User: The target is a helix-turn-helix transcriptional regulator from Eubacteriales.

Target sequence: MISYKPLWKLLIDHNMTKTDLQRAIKCSSNTIGKMTRGETISMKNLIEICELFNCQLSDIAIIENDKKIIEND

Starting antibody Fv, with heavy (HC) and light (LC) chains each numbered sequentially: VH: EVQLQQSGPELVKPGASVKMSCKASGYDFTLAFMHWVKQKPGQGLEWIGYILPLNGNTKYNEKFKGKATLTSDKSSSTAYMELSSLTSEDSAVYYCARVRKDWYWGQGTLVTVSA VL: DIVMTQSPATLSVTPGDRVSLSCRASQSIETSLHWYRQKSHESPRLLIKYASQLISGIPSRFSGSGSGSDFTLSINSVEPEDVGVYYCQNTRHFPYTFGSGTKLEIK

Structure prediction before any mutation:
């Protein structure tokens, strides 16, 4: 499962809203919606985000592990 | 081709203000962060802050809050930095740099503060 | 603020030497480190981004390594054109601090 939590933190650090991001990478509101819901988006959109922030893919998205982590037993 | 053309050298008196410019071309000016960096003669580099012309949002190195003011004009694709209450410590070369994909630097503006 | 410490301050070498320049961050910046060379009377020129990614047009004798807080710029065979001051830059956390520089000279 993909998570865009790193991106949301990056927006906060830059004083940006999701609407600012949409305008800056010239994507559809559906693309923003997909990211908000944790859905996949095109590699083109991912590259544009990385170029905007001068960062790497791992700075905007991670793969959440669905392995159990709650307890040892 | 990306170009950043900075305004010419400034000779100013202590206590005055100076406003310098960085005119951009070859890319969408509104969609990239514009950063500013200070370099005193014979010394290293200090990051001042950035502006995103799209929305006018700025972020400053705390050291330069109250000293530097970053603005931009979308219609002329020009970023500005104003330095206030100048002292000899403000004598430096000031660079603008467009930051999207890579750091692309302007040629610098020399500011000399002299009595 | 993250303090970037570069060593040595000055490095005098003979053309053809293999050299290494050190940059240390006061806390982890992962791989968010850029390297620049600045020649006299010029703006800085980006050589390497993200610790190890060589910029297009930069000769392959330049390479970068490291992650976390300890980084190295290497020049496999120094050429006379490589003289200048080399800066590292933290690009992980605001403010984006620079190291004090390493001056590379030819003997």
């Amino acid at each position: 499962m993909i998570s865009y939590k790193p991106l949301w933190k990056l927006l906060i650090d830059h004083n940006m809203t999701k609407t600012d991001l949409q305008r800056a990478i010239k994507c559809s509101s559906n693309t923003i919606g997909k990211m908000t819901r944790g859905e996949t988006i095109s590699m083109k959109n991912l590259i544009e985000i990385c170029e905007l922030f001068n960062c790497q893919l791992s700075d905007i998205a991670i793969i959440e592990n669905d392995k159990k982590i709650i307890e040892n037993d | 081709e990306v170009q950043l053309q900075q305004s010419g050298p400034e000779l100013v008196k202590p206590g005055a203000s100076v406003k310098m410019s960085c005119k951009a071309s070859g890319y969408d000016f509104t969609l990239a962060f514009m950063h500013w960096v200070k370099q005193k003669p014979g010394q290293g580099l200090e990051w001042i802050g950035y502006i995103l012309p799209l929305n006018g949002n700025t972020k400053y190195n705390e050291k330069f809050k109250g000293k530097a003011t970053l603005t931009s004009d979308k219609s002329s694709s020009t970023a500005y930095m104003e330095l206030s209450s100048l002292t000899s410590e403000d004598s430096a070369v000031y660079y603008c740099a467009r930051v999207r994909k890579d750091w692309y630097w302007g040629q610098g503006t020399l500011v000399t503060v002299s009595a | 603020d993250i303090v970037m410490t570069q060593s040595p301050a000055t490095l005098s070498v003979t053309p053809g030497d293999r050299v290494s320049l050190s940059c240390r961050a006061s806390q982890s910046i992962e791989t968010s480190l850029h390297w620049y060379r600045q020649k006299s009377h010029e703006s800085p020129r980006l050589l390497i981004k993200y610790a190890s990614q060589l910029i297009s047009g930069i000769p392959s004798r330049f390479s970068g390594s490291g992650s976390g807080s300890d980084f190295t710029l290497s020049i496999n065979s120094v050429e006379p054109e490589d003289v200048g001051v080399y800066y590292c830059q933290n690009t992980r956390h605001f403010p984006y601090t620079f190291g004090s520089g390493t001056k590379l000279e030819i003997k």

Advisor: All structures and binding effects here are computational predictions, with no experimental measurements behind them.

User: The first step pairs HC L31S in CDR-H1 with HC V99Q in CDR-H3. The leucine rests against target A24 and K26, the valine against target N54. Is predicted binding diminished in this variant?

Advisor: No, it is enhanced, and this design becomes the parent. Both new residues add hydrogen bonds: HC S31 to target K26, and HC Q99 to the backbone of target L52 and F53. Contacts with target A24 and N54 remain. Satisfying these polar groups probably helps, though neither substitution can be credited alone.

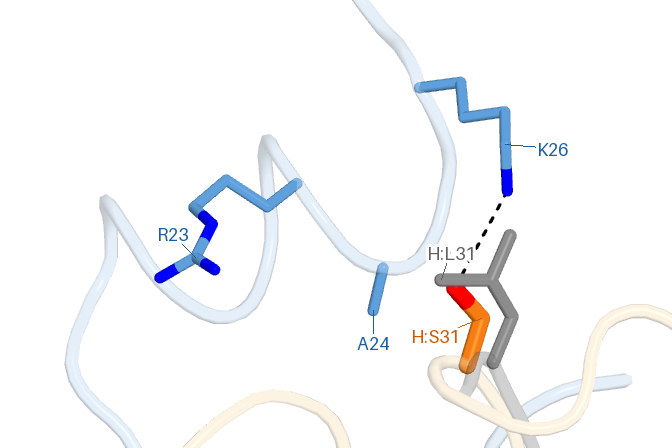
HC L31S beside target R23, A24 and K26, with the old side chain gray, the new one orange and target residues blue. These views use one predicted model apiece and draw its polar contacts as dashes; some don't hold up in repeat predictions, and the text doesn't count them.

User: HC D102, in CDR-H3, only grazes target N54. Does HC D102G do anything to predicted binding?

Advisor: Not really, so the parent stays. The glycine backbone hydrogen-bonds to target N54, while the backbones of HC R100 and K101 stop doing so. The exchange seems to even out.

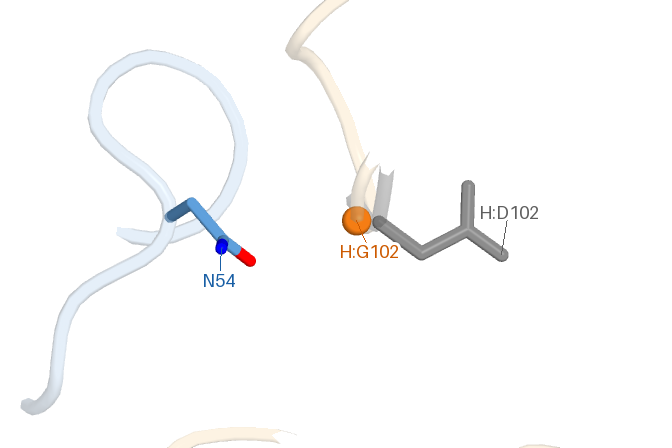
HC D102G near target N54.

User: HC L52, in CDR-H2, lies against target M16. Is modelled binding preserved, improved or reduced following HC L52F?

Advisor: Improved, and the substitution is carried forward. The ring keeps target M16 and also reaches target L52, probably covering this hydrophobic patch more fully.

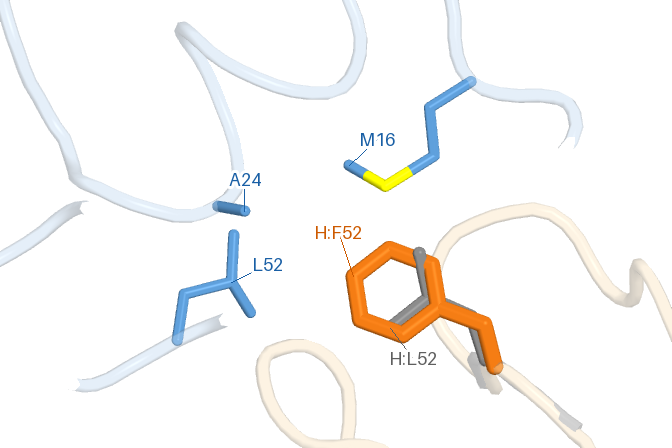
HC L52F with target M16, A24 and L52.

User: Nearby, HC L54 sits against target D20, R23 and A24. Is predicted binding diminished in the HC L54F variant?

Advisor: Yes, greatly, so the leucine stays. The ring touches target D20 and R23 but loses A24, and HC N55 no longer nestles against target D20. A bulky, rigid ring may fit this helix surface poorly and displace its neighbors.

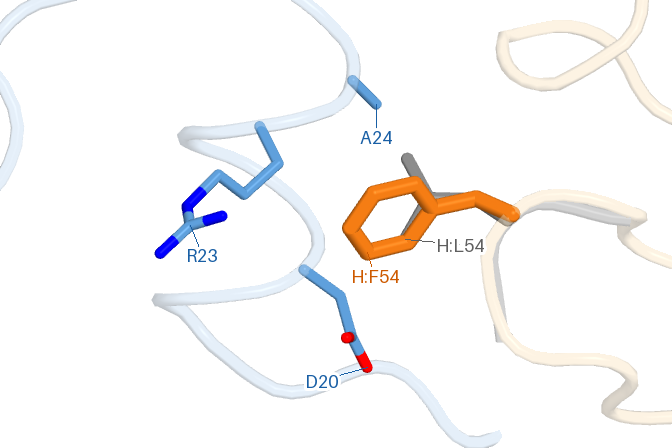
HC L54F with target D20, R23 and A24.

User: HC F52 contacts target M16 and L52, while HC N55 hydrogen-bonds to target D20. Does combining HC F52Y and HC N55M do anything to computed binding?

Advisor: Yes, it weakens it sharply, and the pair is dropped. The tyrosine trades target M16 for A24 while keeping L52. The methionine touches target D20 but cannot supply the hydrogen bond. That loss, a hydroxyl in a hydrophobic patch, or both could be responsible.

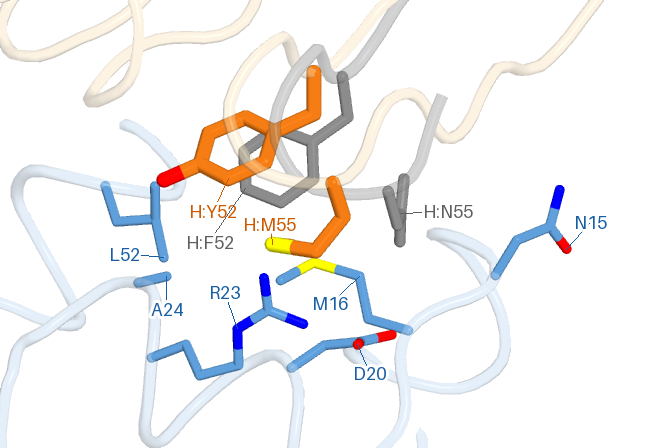
HC F52Y and HC N55M with target N15, M16, D20, R23, A24 and L52.

User: The next step joins HC D102N, at the marginal contact with target N54, to LC Y50Q in CDR-L2. That tyrosine lies along target N54, C55 and Q56, hydrogen-bonding to the backbone of the first two. Is predicted binding preserved, improved or reduced?

Advisor: Preserved, leaving the parent unchanged. HC N102 remains marginal, and LC Q50 keeps only the bond to the target N54 backbone. A new hydrogen bond from LC Q53 to target Q56 may offset the lost contacts.

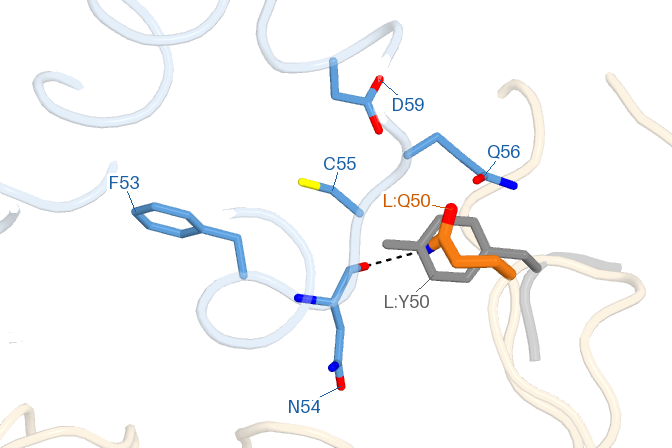
LC Y50Q with target F53, N54, C55, Q56 and D59.

User: HC D102 still just brushes target N54. Is modelled binding diminished in the HC D102S variant?

Advisor: No, it is about the same, and the aspartate stays. Serine is equally peripheral, and a few contacts gained elsewhere bring no clear benefit. The charge here appears dispensable.

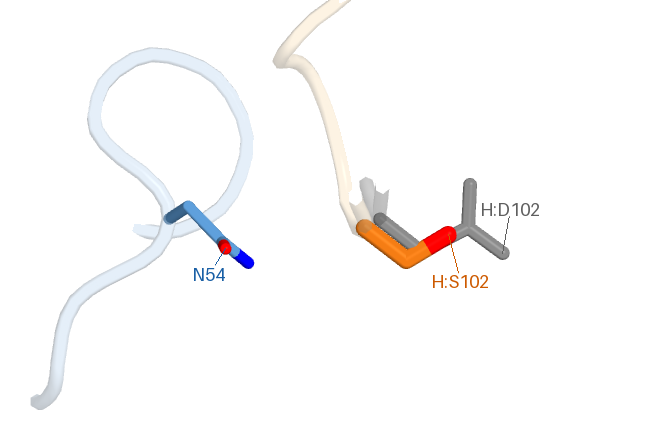
HC D102S near target N54.

User: HC D28, in CDR-H1, forms a salt bridge with target K26. Does HC D28K do anything to predicted binding?

Advisor: Yes, it weakens it, so it is not kept. The new lysine lies against target K26, putting two positive charges together. Replacing attraction with repulsion is the likely cost.

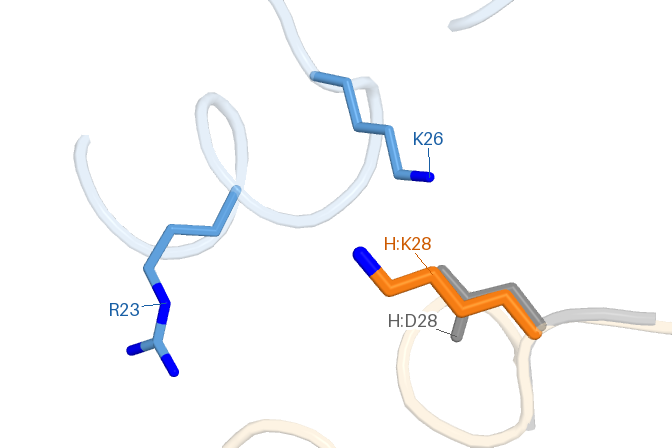
HC D28K with target R23 and K26.

User: Back to LC Y50, with its backbone bonds and packing along target N54 to Q56. Is computed binding preserved, improved or reduced following LC Y50S?

Advisor: Preserved, and the parent stands. Serine hardly reaches target N54 and Q56, so the tyrosine's many contacts apparently bring little net benefit.

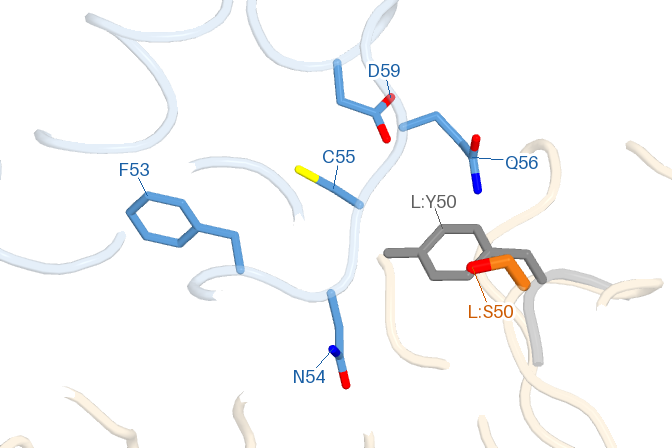
LC Y50S with target F53, N54, C55, Q56 and D59.

User: Now HC F52Y comes with HC Q99L. The phenylalanine covers target M16 and L52, and the glutamine touches target N54 and bonds to the backbone of target L52 and F53. Is predicted binding diminished?

Advisor: Yes, by a wide margin, and neither is kept. The tyrosine retains only target M16. The leucine loses both side-chain hydrogen bonds, though its backbone bonds to target N54. HC F52Y has now appeared in two large losses, which makes it suspect, but each time its partner also removes hydrogen bonding.

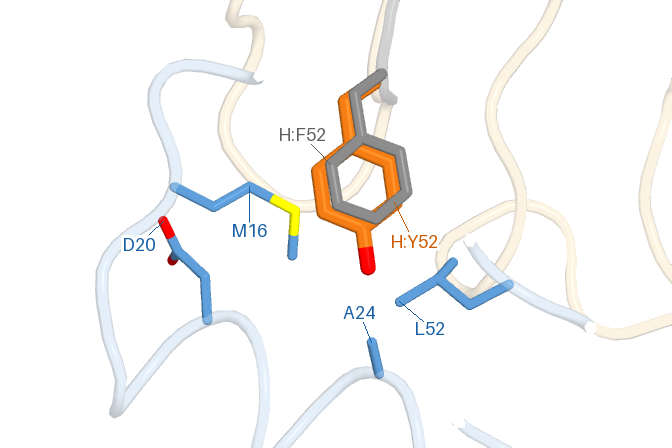
HC F52Y with target M16, D20, A24 and L52.

User: The parent still has LC Y50 along target N54, C55 and Q56. Does LC Y50V do anything to modelled binding?

Advisor: Yes, it strengthens it, giving a new parent. Valine simply rests against target Q56, without either backbone bond. The contacts alone don't explain the gain. A compact nonpolar group may fit more comfortably than tyrosine while offering packing that serine lacks.

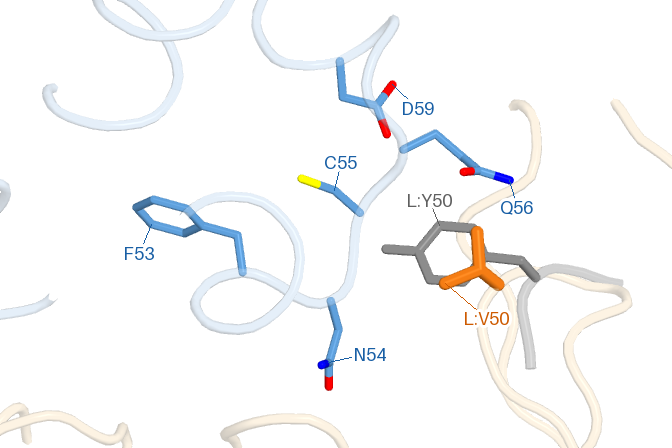
LC Y50V with target F53, N54, C55, Q56 and D59.

User: HC D28T and HC D102Y come together, replacing the salt-bridge partner of target K26 and the aspartate skimming target N54. Is predicted binding preserved, improved or reduced?

Advisor: Reduced, so both aspartates stay. Threonine scarcely meets target K26, and HC S31 loses its hydrogen bond to that lysine too. The tyrosine remains peripheral. Given the earlier charge reversal, losing the hold on target K26 is the likelier cause, though the tyrosine could contribute.

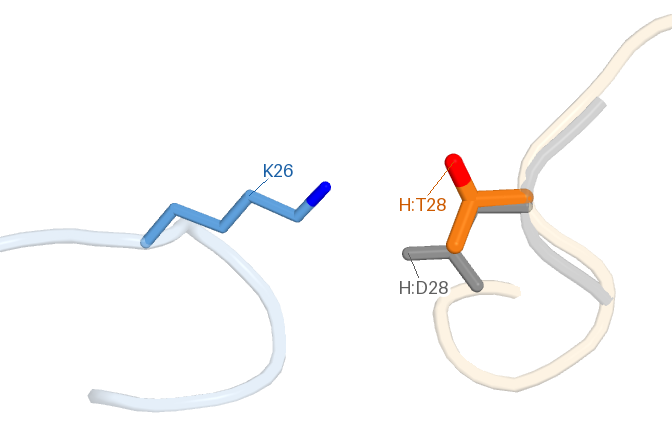
HC D28T near target K26.

User: HC K59, in CDR-H2, hydrogen-bonds to the backbone of target D13. Is computed binding diminished in the HC K59R variant?

Advisor: No, it is essentially undiminished, and the parent keeps lysine. Arginine makes the same bond, suggesting that either long, positive donor serves.

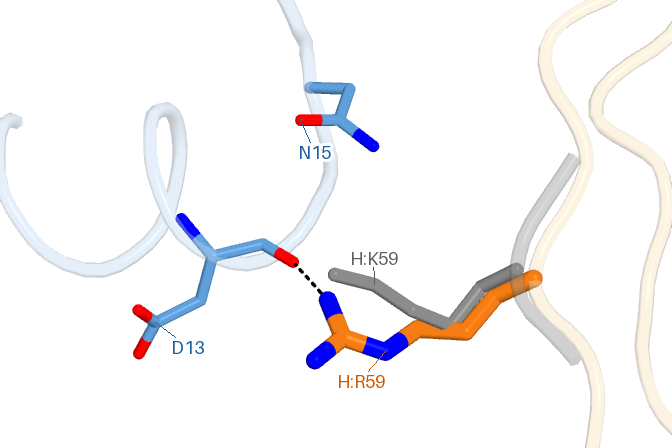
HC K59R with target D13 and N15.

User: Returning to HC L54, against target D20, R23 and A24, does HC L54I do anything to predicted binding?

Advisor: Not really, it's neutral, and the leucine remains. Isoleucine keeps all three contacts, unlike phenylalanine, so the site seems to suit an aliphatic side chain of this size.

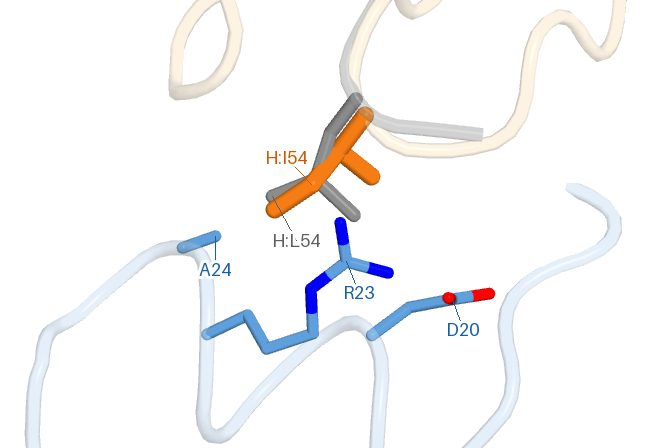
HC L54I with target D20, R23 and A24.

User: HC Q99 bonds to the backbone of target L52 and F53, while LC H34, in CDR-L1, only lightly touches target N54. Is modelled binding preserved, improved or reduced following HC Q99S with LC H34L?

Advisor: Reduced, and the pair is set aside. The serine loses those bonds, probably because it is too short, and bonds to target N54 through its own backbone. The leucine makes no lasting target contact. The missing glutamine is a plausible cause, but its effect is not isolated.

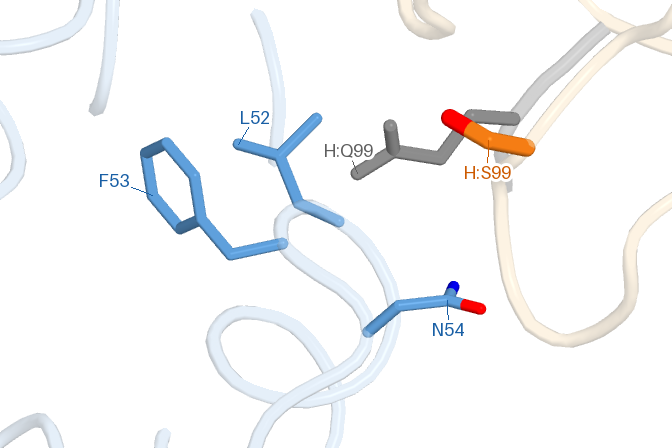
HC Q99S with target L52, F53 and N54.

User: Which design is best overall?

Advisor: The one carrying HC L31S, HC L52F, HC V99Q and LC Y50V. It is predicted to bind far better than the start, with a confidently modelled interface.

Its sequence is: VH: EVQLQQSGPELVKPGASVKMSCKASGYDFTSAFMHWVKQKPGQGLEWIGYIFPLNGNTKYNEKFKGKATLTSDKSSSTAYMELSSLTSEDSAVYYCARQRKDWYWGQGTLVTVSA VL: DIVMTQSPATLSVTPGDRVSLSCRASQSIETSLHWYRQKSHESPRLLIKVASQLISGIPSRFSGSGSGSDFTLSINSVEPEDVGVYYCQNTRHFPYTFGSGTKLEIK

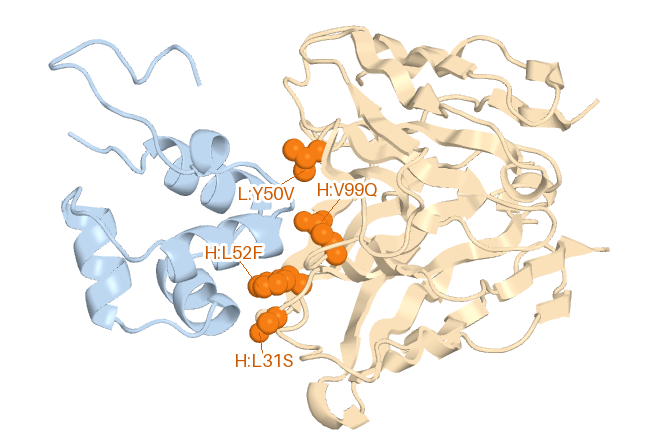
The whole final complex, with the target pale blue, the binder pale orange and side chains that differ from the start as orange spheres.

User: What does this target want from a binder?

Advisor: The predictions favor phenylalanine at HC 52 over target M16 and L52, leucine or isoleucine at HC 54, and a compact valine at LC 50 against target Q56. For polar contacts, they favor an acid at HC 28 facing target K26 and, as a pair, serine at HC 31 and glutamine at HC 99. Either lysine or arginine serves at HC 59, and HC 102 tolerates small residues.

Other contacts persist without being tested individually. HC F33 covers target H14, L52 and F53, and HC N55 and W103 hydrogen-bond to target D20 and N54, respectively. HC R100 forms a salt bridge with target E48, as LC R92 does with target D59.

The predictions argue against a positive charge at HC 28 and a phenylalanine ring at HC 54. Less certainly, since these changes come only in pairs, they discourage tyrosine at HC 52 and giving up the side-chain hydrogen bonds of HC N55 or Q99.